The surface covered by this binder lies mostly along two helices of its target, 2-amino-4-hydroxy-6-hydroxymethyldihydropteridine pyrophosphokinase from Nevskiales. It is rich in alanine and other nonpolar residues, with several glutamines, a few charged side chains and some adjoining loop. The binder is a helical miniprotein of 89 residues.

Target sequence: MPLAYIGLGANLGQPAEQVLQAIAGLAACGQVLAQSPLYRTAPLGEPGQPDYCNAACLIDTALSPQQLMQGLLDLERAAGRVRDGRRWAARRLDLDLLHYQGISLDTPELQLPHPQIGRRNFVLVPLADVAPDLEIPGVGRVGDAARAIGRDGLRTW

Starting binder sequence: SKEEEEEIFKILRKKAEEVMNSKDKKESEEIADIFLQIMIDIFDYVSPNRKFVIPVFYLMLERHFPGHPEIDELKKKIKEWEKFLEKNN

Predicted complex (target, then binder):
């Protein structure tokens, strides 16, 4: 069954709990084979915003890339559903399909590998925790790229 | 146990995949009936920290079978659980 690589981020409410709940919910999309530590990162370009919690997961899935993308959207909806009874602030959970084994796509709806993998240490460092030997075109070997991009603004939660 | 939950989730993922990929409406409905009955039966036994998987499975299938009676029963269980979380937040 194909491997898929998921990026997770949350910055509202209890972000670490939201990320852990999201990881539990990924069991609906595939078998979770590995998860990174939780990382705390400063928000880019949005002063006054709370820190993000970021992580990555490796899953083994039978869903097509399009079905998996829809599953991630459903998981985001389920997270909002659980939080909706407290209508004070939008609760944000961001799930990204980073890569899908053997598949490259460049459509308006879905780009694989995800175009931001090599540009953000809060994506690349957690991805390296679960897939250090993964090769991504334009990024190279994930473990080496994570080392090269560095850890500025990144700490363990 | 966590191992038992993983085996149940594996069965549920396979049933969900079969529903999503089925071309035969009758077969798809039969598979969905089994899926939904399993979900209802295990709802109260899934550990609290993993129960979030249930609403995700529900949403994955709801779009395929709107108005199915067992979907409505599962929906009620999920709503009760969500209200419990709000009170114990």
């Amino acid at each position: 069954m194909p491997l898929a690589y998921i990026g997770l981020g949350a910055n509202l409410g209890q972000p670490a709990e939201q990320v852990l709940q999201a990881i539990a919910g990924l069991a609906a999309c595939g078998q979770v084979l590995a998860q990174s530590p939780l990382y705390r990162t400063a928000p880019l370009g949005e002063p006054g915003q709370p820190d993000y919690c970021n992580a990555a997961c490796l899953i083994d899935t039978a869903l097509s890339p399009q079905q998996l993308m829809q599953g991630l959207l459903d998981l985001e909806r389920a997270a909002g559903r659980v939080r909706d009874g407290r209508r004070w602030a939008a609760r944000r959970l961001d799930l990204d399909l980073l890569h899908y084994q053997g598949i490259s796509l460049d459509t308006p709806e879905l780009q694989l590998p995800h175009p931001q993998i090599g540009r953000r240490n809060f994506v690349l460092v957690p991805l390296a925790d679960v897939a250090p030997d993964l090769e991504i075109p334009g990024v190279g070997r994930v473990g080496d790229a994570a080392r090269a991009i560095g850890r500025d603004g990144l700490r363990t939660w | 146990s966590k191992e038992e939950e993983e085996e149940i989730f594996k069965i549920l993922r396979k049933k969900a995949e079969e529903v999503m990929n089925s071309k035969d409406k009758k077969e798809s409905e039969e598979i969905a009936d089994i899926f939904l009955q399993i979900m209802i039966d295990i709802f109260d036994y899934v550990s609290p920290n993993r129960k979030f998987v249930i609403p995700v499975f529900y949403l994955m299938l709801e779009r395929h079978f709107p108005g199915h009676p067992e979907i409505d029963e599962l929906k009620k269980k999920i709503k009760e659980w969500e209200k419990f979380l709000e009170k114990n937040n």

Every structure and binding effect described here is computed rather than measured. Each design makes a substitution in the current lead, which is initially the starting binder.

## Design 1: F57W

Q: Would F57W hurt how this binder sticks to the target?

A: Yes, it's predicted to hurt badly. Binder Phe57, in helix 3, rests against target Ala28. Tryptophan keeps that contact and adds a hydrogen bond to the same residue's backbone, but binder Phe9, Arg13 and Phe52 lose their packing against target Ala27, Ala28 and Leu75, respectively. The larger ring may disturb its neighbours more than the new bond repays.

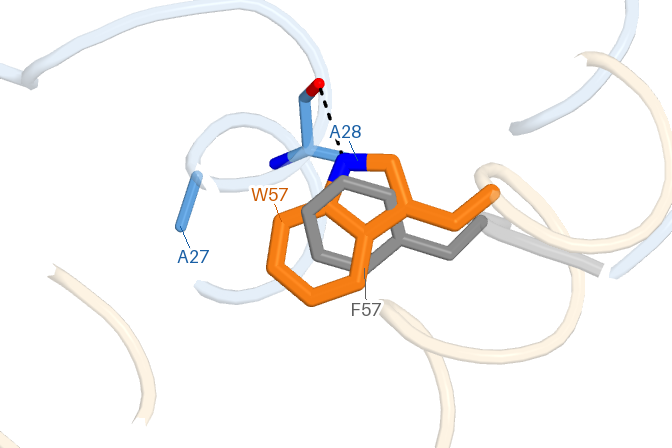
F57W beside target Ala27 and Ala28, with the old side chain gray, the new one orange and target residues blue. Dashes in these pictures mark polar contacts in a single prediction; the description keeps to bonds found in a majority of the models.

## Design 2: P55S

Q: In what direction, if any, would P55S move binding to the target?

A: Sharply downward, the prediction says. Binder Pro55, in helix 3, only grazes target Ala78, and the serine variant has no reliable placement on the target. So faint a contact explains little, though a hydroxyl may be unwelcome beside nonpolar surface.

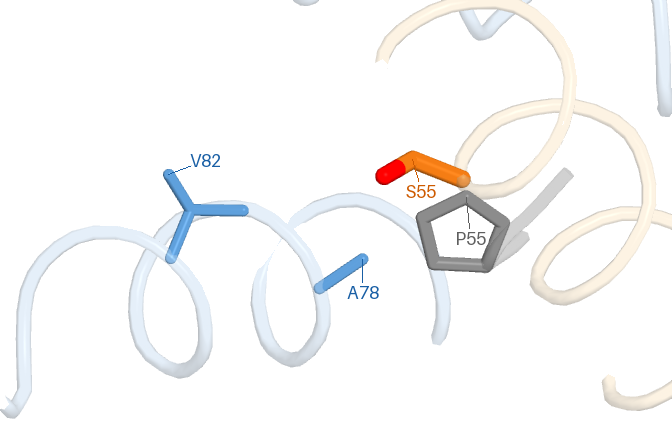
P55S overlaid on the earlier pose, with target Ala78 and Val82.

## Design 3: V56F

Q: How would you describe the impact of V56F on binding?

A: Strongly negative, by prediction. Binder Val56, in helix 3, nestles against target Ala28 and Leu75, touching both target helices. With phenylalanine, the arrangement of the complex becomes uncertain, probably because a space that fits valine cannot take a ring.

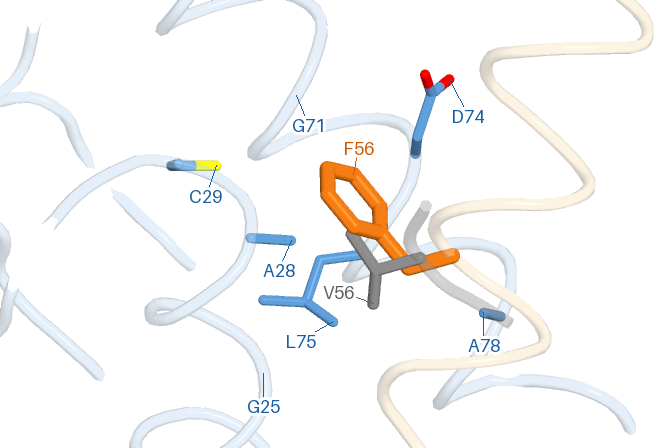
V56F among target residues including Gly25, Ala28, Cys29 and Leu75.

## Design 4: L59V

Q: How does the L59V variant stack up against the current lead on binding?

A: Far behind it, as modelled. Binder Leu59 reaches from helix 3 to target Asp74, Arg77 and Ala78. The valine version finds no dependable fit. Although also nonpolar, valine is shorter and less comfortable in a helix, and either property could be responsible.

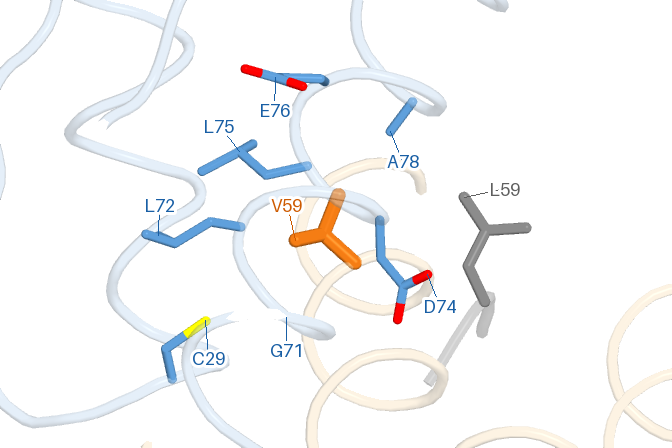
L59V superimposed on the earlier pose, near target Asp74, Leu75 and Ala78.

## Design 5: N21I

Q: Is the N21I variant worse at binding the target than the current lead?

A: Yes, it is predicted to be much worse. Binder Asn21, in helix 1, hydrogen-bonds to target Gln67. An isoleucine side chain cannot make that bond, which may be why this design cannot be placed with confidence.

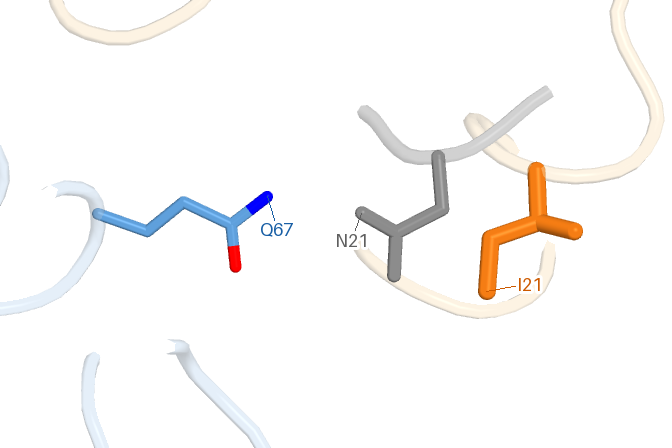
N21I laid over the earlier pose, beside target Gln67.

## Design 6: F57Y

Q: Would F57Y hurt how this binder sticks to the target?

A: Yes, a large loss is expected. Tyrosine adds just a hydroxyl to the binder ring that meets target Ala28, yet no trustworthy complex emerges. Taken with F57W, this suggests little room for extra bulk or polarity here.

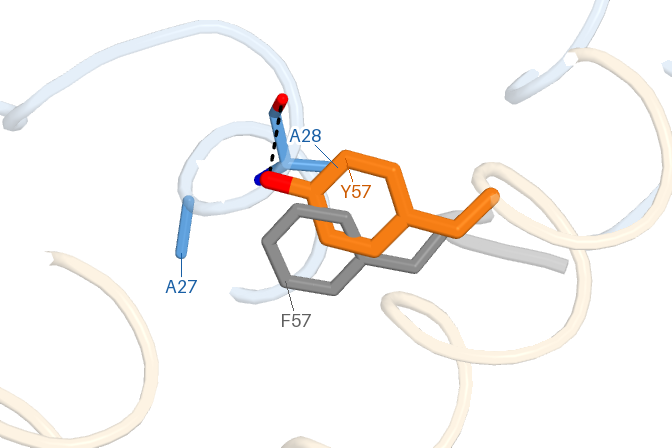
F57Y next to target Ala27 and Ala28.

## Design 7: V53I

Q: In what direction, if any, would V53I move binding to the target?

A: Predicted binding moves steeply downward. Binder Val53, in helix 3, lies against target Ala27 and Ala28, and isoleucine leaves the docking in doubt. Alanines have no flexible side chain to swing aside, so even one added carbon may crowd them.

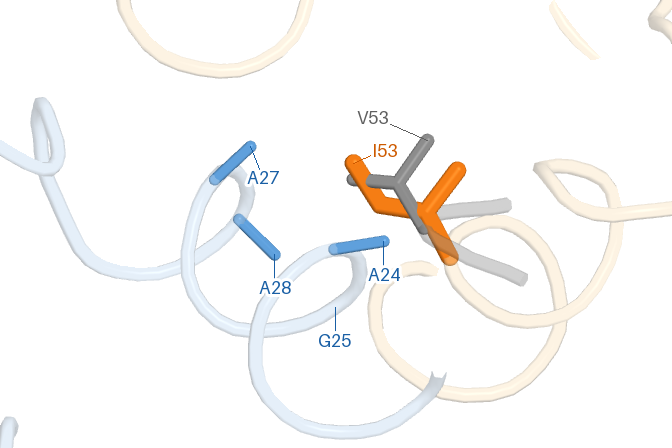
V53I with target Ala24, Gly25, Ala27 and Ala28.

## Design 8: F57K

Q: How would you describe the impact of F57K on binding?

A: The computed impact is very negative. Lysine replaces the ring on target Ala28 with a flexible, charged chain, and the binder has no clear position. Since two other aromatics also fare poorly, this site seems to favor both the shape and the nonpolar character of phenylalanine.

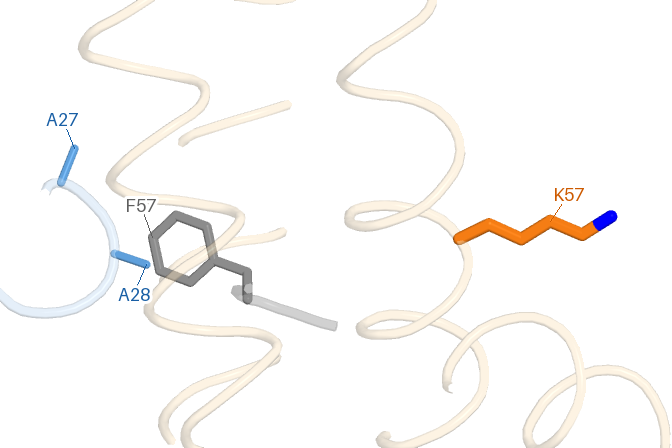
F57K overlaid on the earlier pose, with target Ala27 and Ala28.

## Design 9: M60H

Q: How does the M60H variant stack up against the current lead on binding?

A: A long way behind it in the prediction. Binder Met60, in helix 3, also leans on target Ala28, whereas the histidine design yields no convincing complex. A rigid, polar ring presumably cannot mould itself to this surface as methionine does.

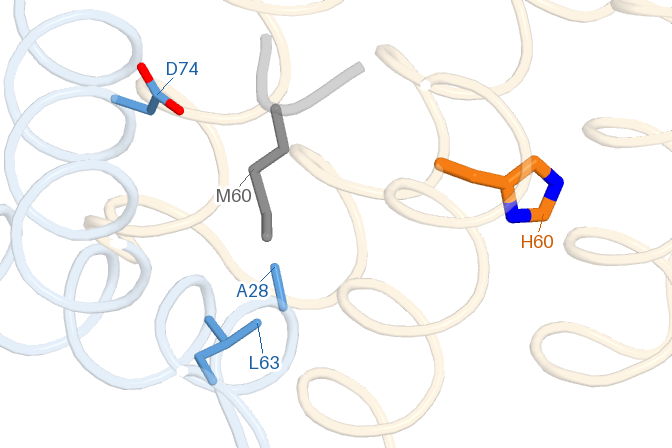
M60H superimposed on the earlier pose, with target Ala28, Leu63 and Asp74.

## Design 10: V53S

Q: Is the V53S variant worse at binding the target than the current lead?

A: Yes, it is modelled as far worse. Serine removes the methyl groups that cover target Ala27 and Ala28, and the binder's placement becomes unreliable. With the larger isoleucine also disfavored, valine looks closely matched to the space.

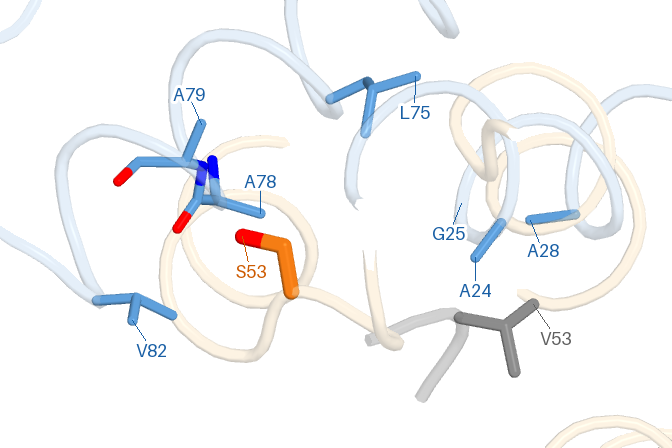
V53S laid over the earlier pose, with target residues including Ala24, Gly25 and Ala28.

## Design 11: R63K

Q: Would R63K hurt how this binder sticks to the target?

A: Yes, it's predicted to hurt a great deal. Binder Arg63, in helix 3, touches target Gln70 and forms a salt bridge with target Asp74, despite the like charge of target Arg77 nearby. Lysine keeps the positive charge but gives no well-defined complex, so arginine's reach and broad hydrogen-bonding tip probably matter too.

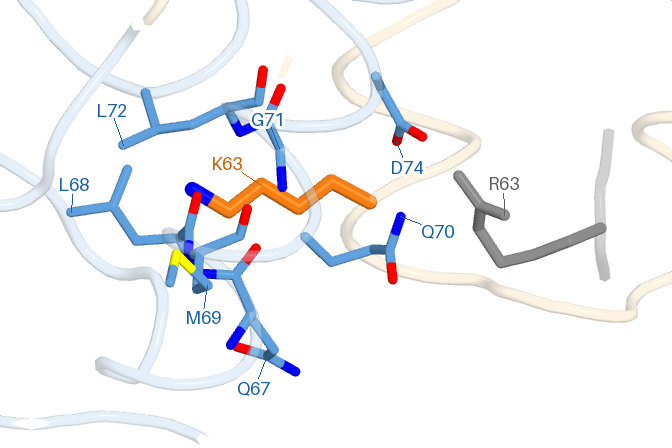
R63K overlaid on the earlier pose, near target Gln67, Gln70 and Asp74.

## Design 12: N21L

Q: In what direction, if any, would N21L move binding to the target?

A: Far downward, as computed. Leucine, like isoleucine, lacks the amide that bonds to target Gln67, and the docking is again uncertain. Because leucine suits helices well, the missing polar group is the likelier cause of both results.

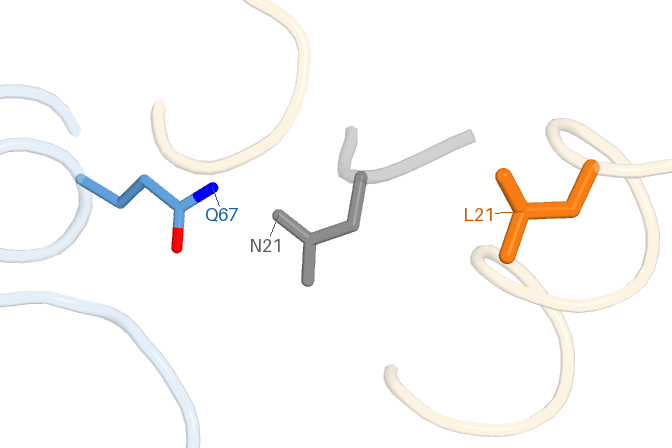
N21L superimposed on the earlier pose, beside target Gln67.

## Design 13: E17V

Q: How would you describe the impact of E17V on binding?

A: Positive, by prediction, and this design becomes the current lead. Binder Glu17, in helix 1, only brushes Ala62 in a target loop, while valine settles against it. A compact nonpolar group plausibly suits that alanine better than a carboxylate does. The gain comes even though binder Phe9 loosens its contact with target Ala27.

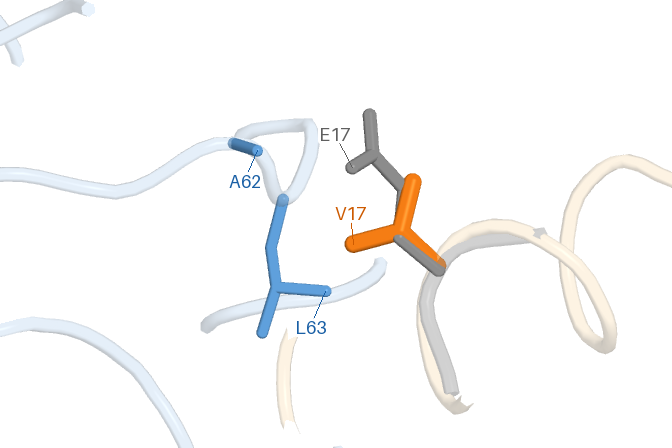
E17V with target Ala62 and Leu63.

## Design 14: V53I

Q: With E17V in place, how does the V53I variant stack up against the current lead on binding?

A: It is predicted to fall far behind. Where valine meets target Ala27 and Ala28, isoleucine keeps no consistent contact. The whole binder shifts, parting its Met20 from target Gln67 and its Phe52 from target Val82. This again suggests that the extra carbon does not fit.

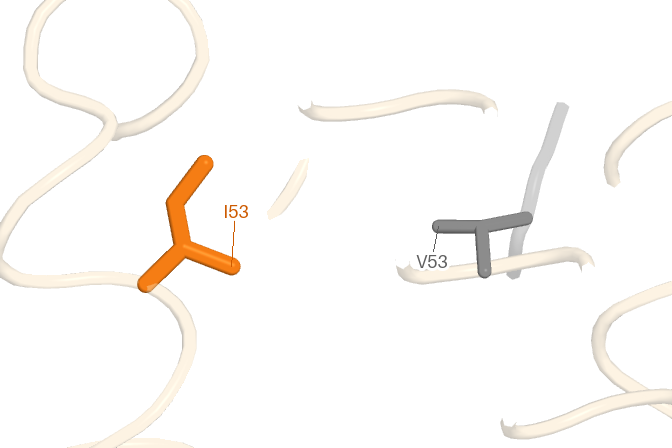
V53I, with the old binder laid onto the new pose.

## Design 15: E82R

Q: Is the E82R variant worse at binding the target than the current lead?

A: Yes, it is expected to be much worse. Binder Glu82, in helix 4, lies against the oppositely charged target Arg81. The arginine design has no credible placement, probably because two positive side chains would now face each other.

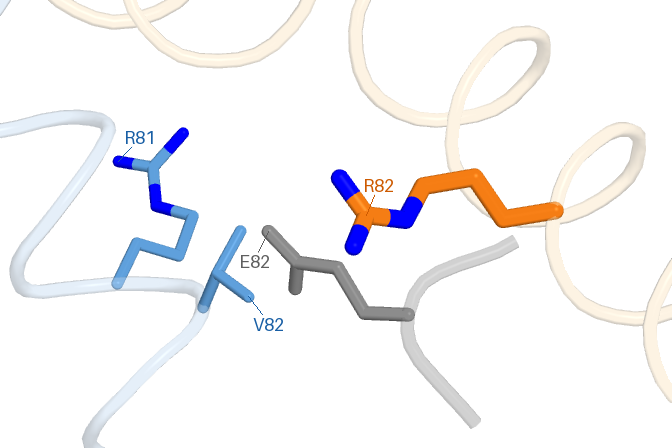
E82R laid over the earlier pose, with target Arg81 and Val82.

## Design 16: F9Y

Q: Would F9Y hurt how this binder sticks to the target?

A: Yes, it's predicted to hurt. In the current lead, binder Phe9 in helix 1 hardly reaches target Ala27, and tyrosine makes fuller contact. Binder Glu6 also gains contact with target Gln31, and binder Val53 with target Gly25, while binder Met60 leaves target Ala28. These changes do not readily explain the decline.

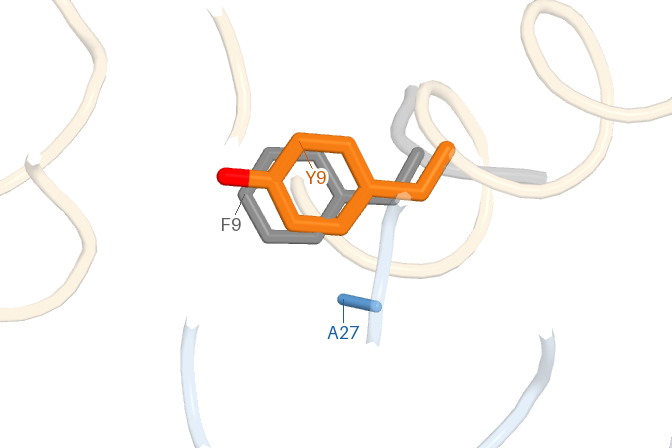
F9Y beside target Ala27.

## Design 17: R13T

Q: In what direction, if any, would R13T move binding to the target?

A: Modelled binding moves sharply downward. Binder Arg13, in helix 1, stretches across target Ala27, Ala28, Gly30 and Gln31, hydrogen-bonding to the backbone of the first. With threonine the complex is poorly defined, likely because so short a side chain cannot span that stretch.

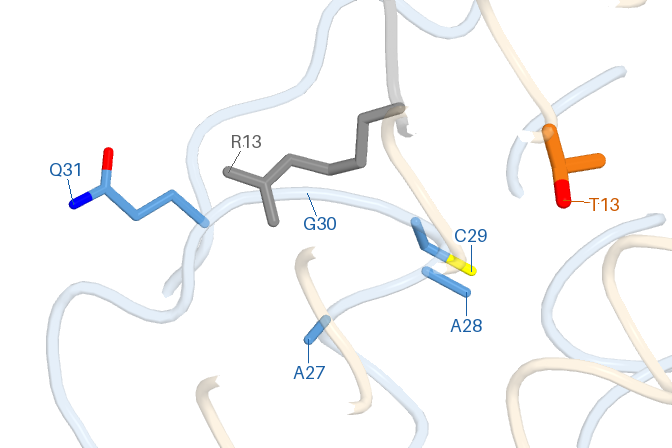
R13T overlaid on the earlier pose, with target Ala27 through Gln31.

## Design 18: P55L

Q: How would you describe the impact of P55L on binding?

A: The predicted impact is positive, so P55L joins E17V in the current lead. Proline merely skims target Ala78, while leucine presses against both it and target Arg81. Binder Asn49 now meets target Ala24, binder Leu85 meets target Val82, and binder Met60 trades target Ala28 for Asp74. Serine also removes the proline yet fares badly, so the benefit probably depends on leucine's nonpolar bulk, perhaps helped by its preference for helices.

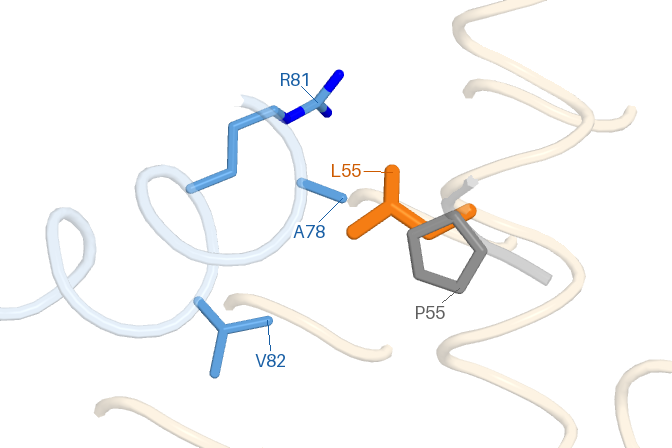
P55L with target Ala78, Arg81 and Val82.

## What this target wants

The best design overall is E17V+P55L, which is predicted to bind far better than the starting binder and has a confidently modelled interface.

Final binder sequence: SKEEEEEIFKILRKKAVEVMNSKDKKESEEIADIFLQIMIDIFDYVSPNRKFVILVFYLMLERHFPGHPEIDELKKKIKEWEKFLEKNN

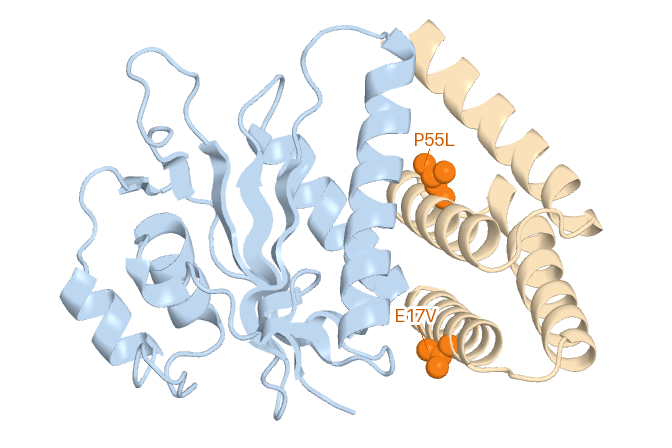
The final complex, with the target pale blue, the binder pale orange and the side chains of E17V+P55L as orange spheres.

The predictions favor a closely fitted nonpolar face on binder helix 3. Binder Val53, Val56 and Phe57 gather around target Ala28, while binder Phe52, Leu55 and Leu59 surround target Ala78. Flexible methionine is preferred to histidine at binder position 60. Binder Phe52 has broad contacts, though no design tests it.

Around that core, they favor arginine at binder position 13 for the backbone of target Ala27, asparagine at 21 for target Gln67, arginine at 63 for target Asp74, and glutamate at 82, which forms a salt bridge with target Arg81 in the final design.

They disfavor enlarging binder positions 53, 56 or 57, shortening 13 or 59, and putting polar groups on the nonpolar face or a hydroxyl on Phe9. Removing the amide at 21, using lysine at 63 and reversing the charge at 82 also lower predicted binding. Both predicted gains come where a binder residue scarcely reaches a target alanine and an aliphatic side chain closes the gap: valine at 17 and leucine at 55.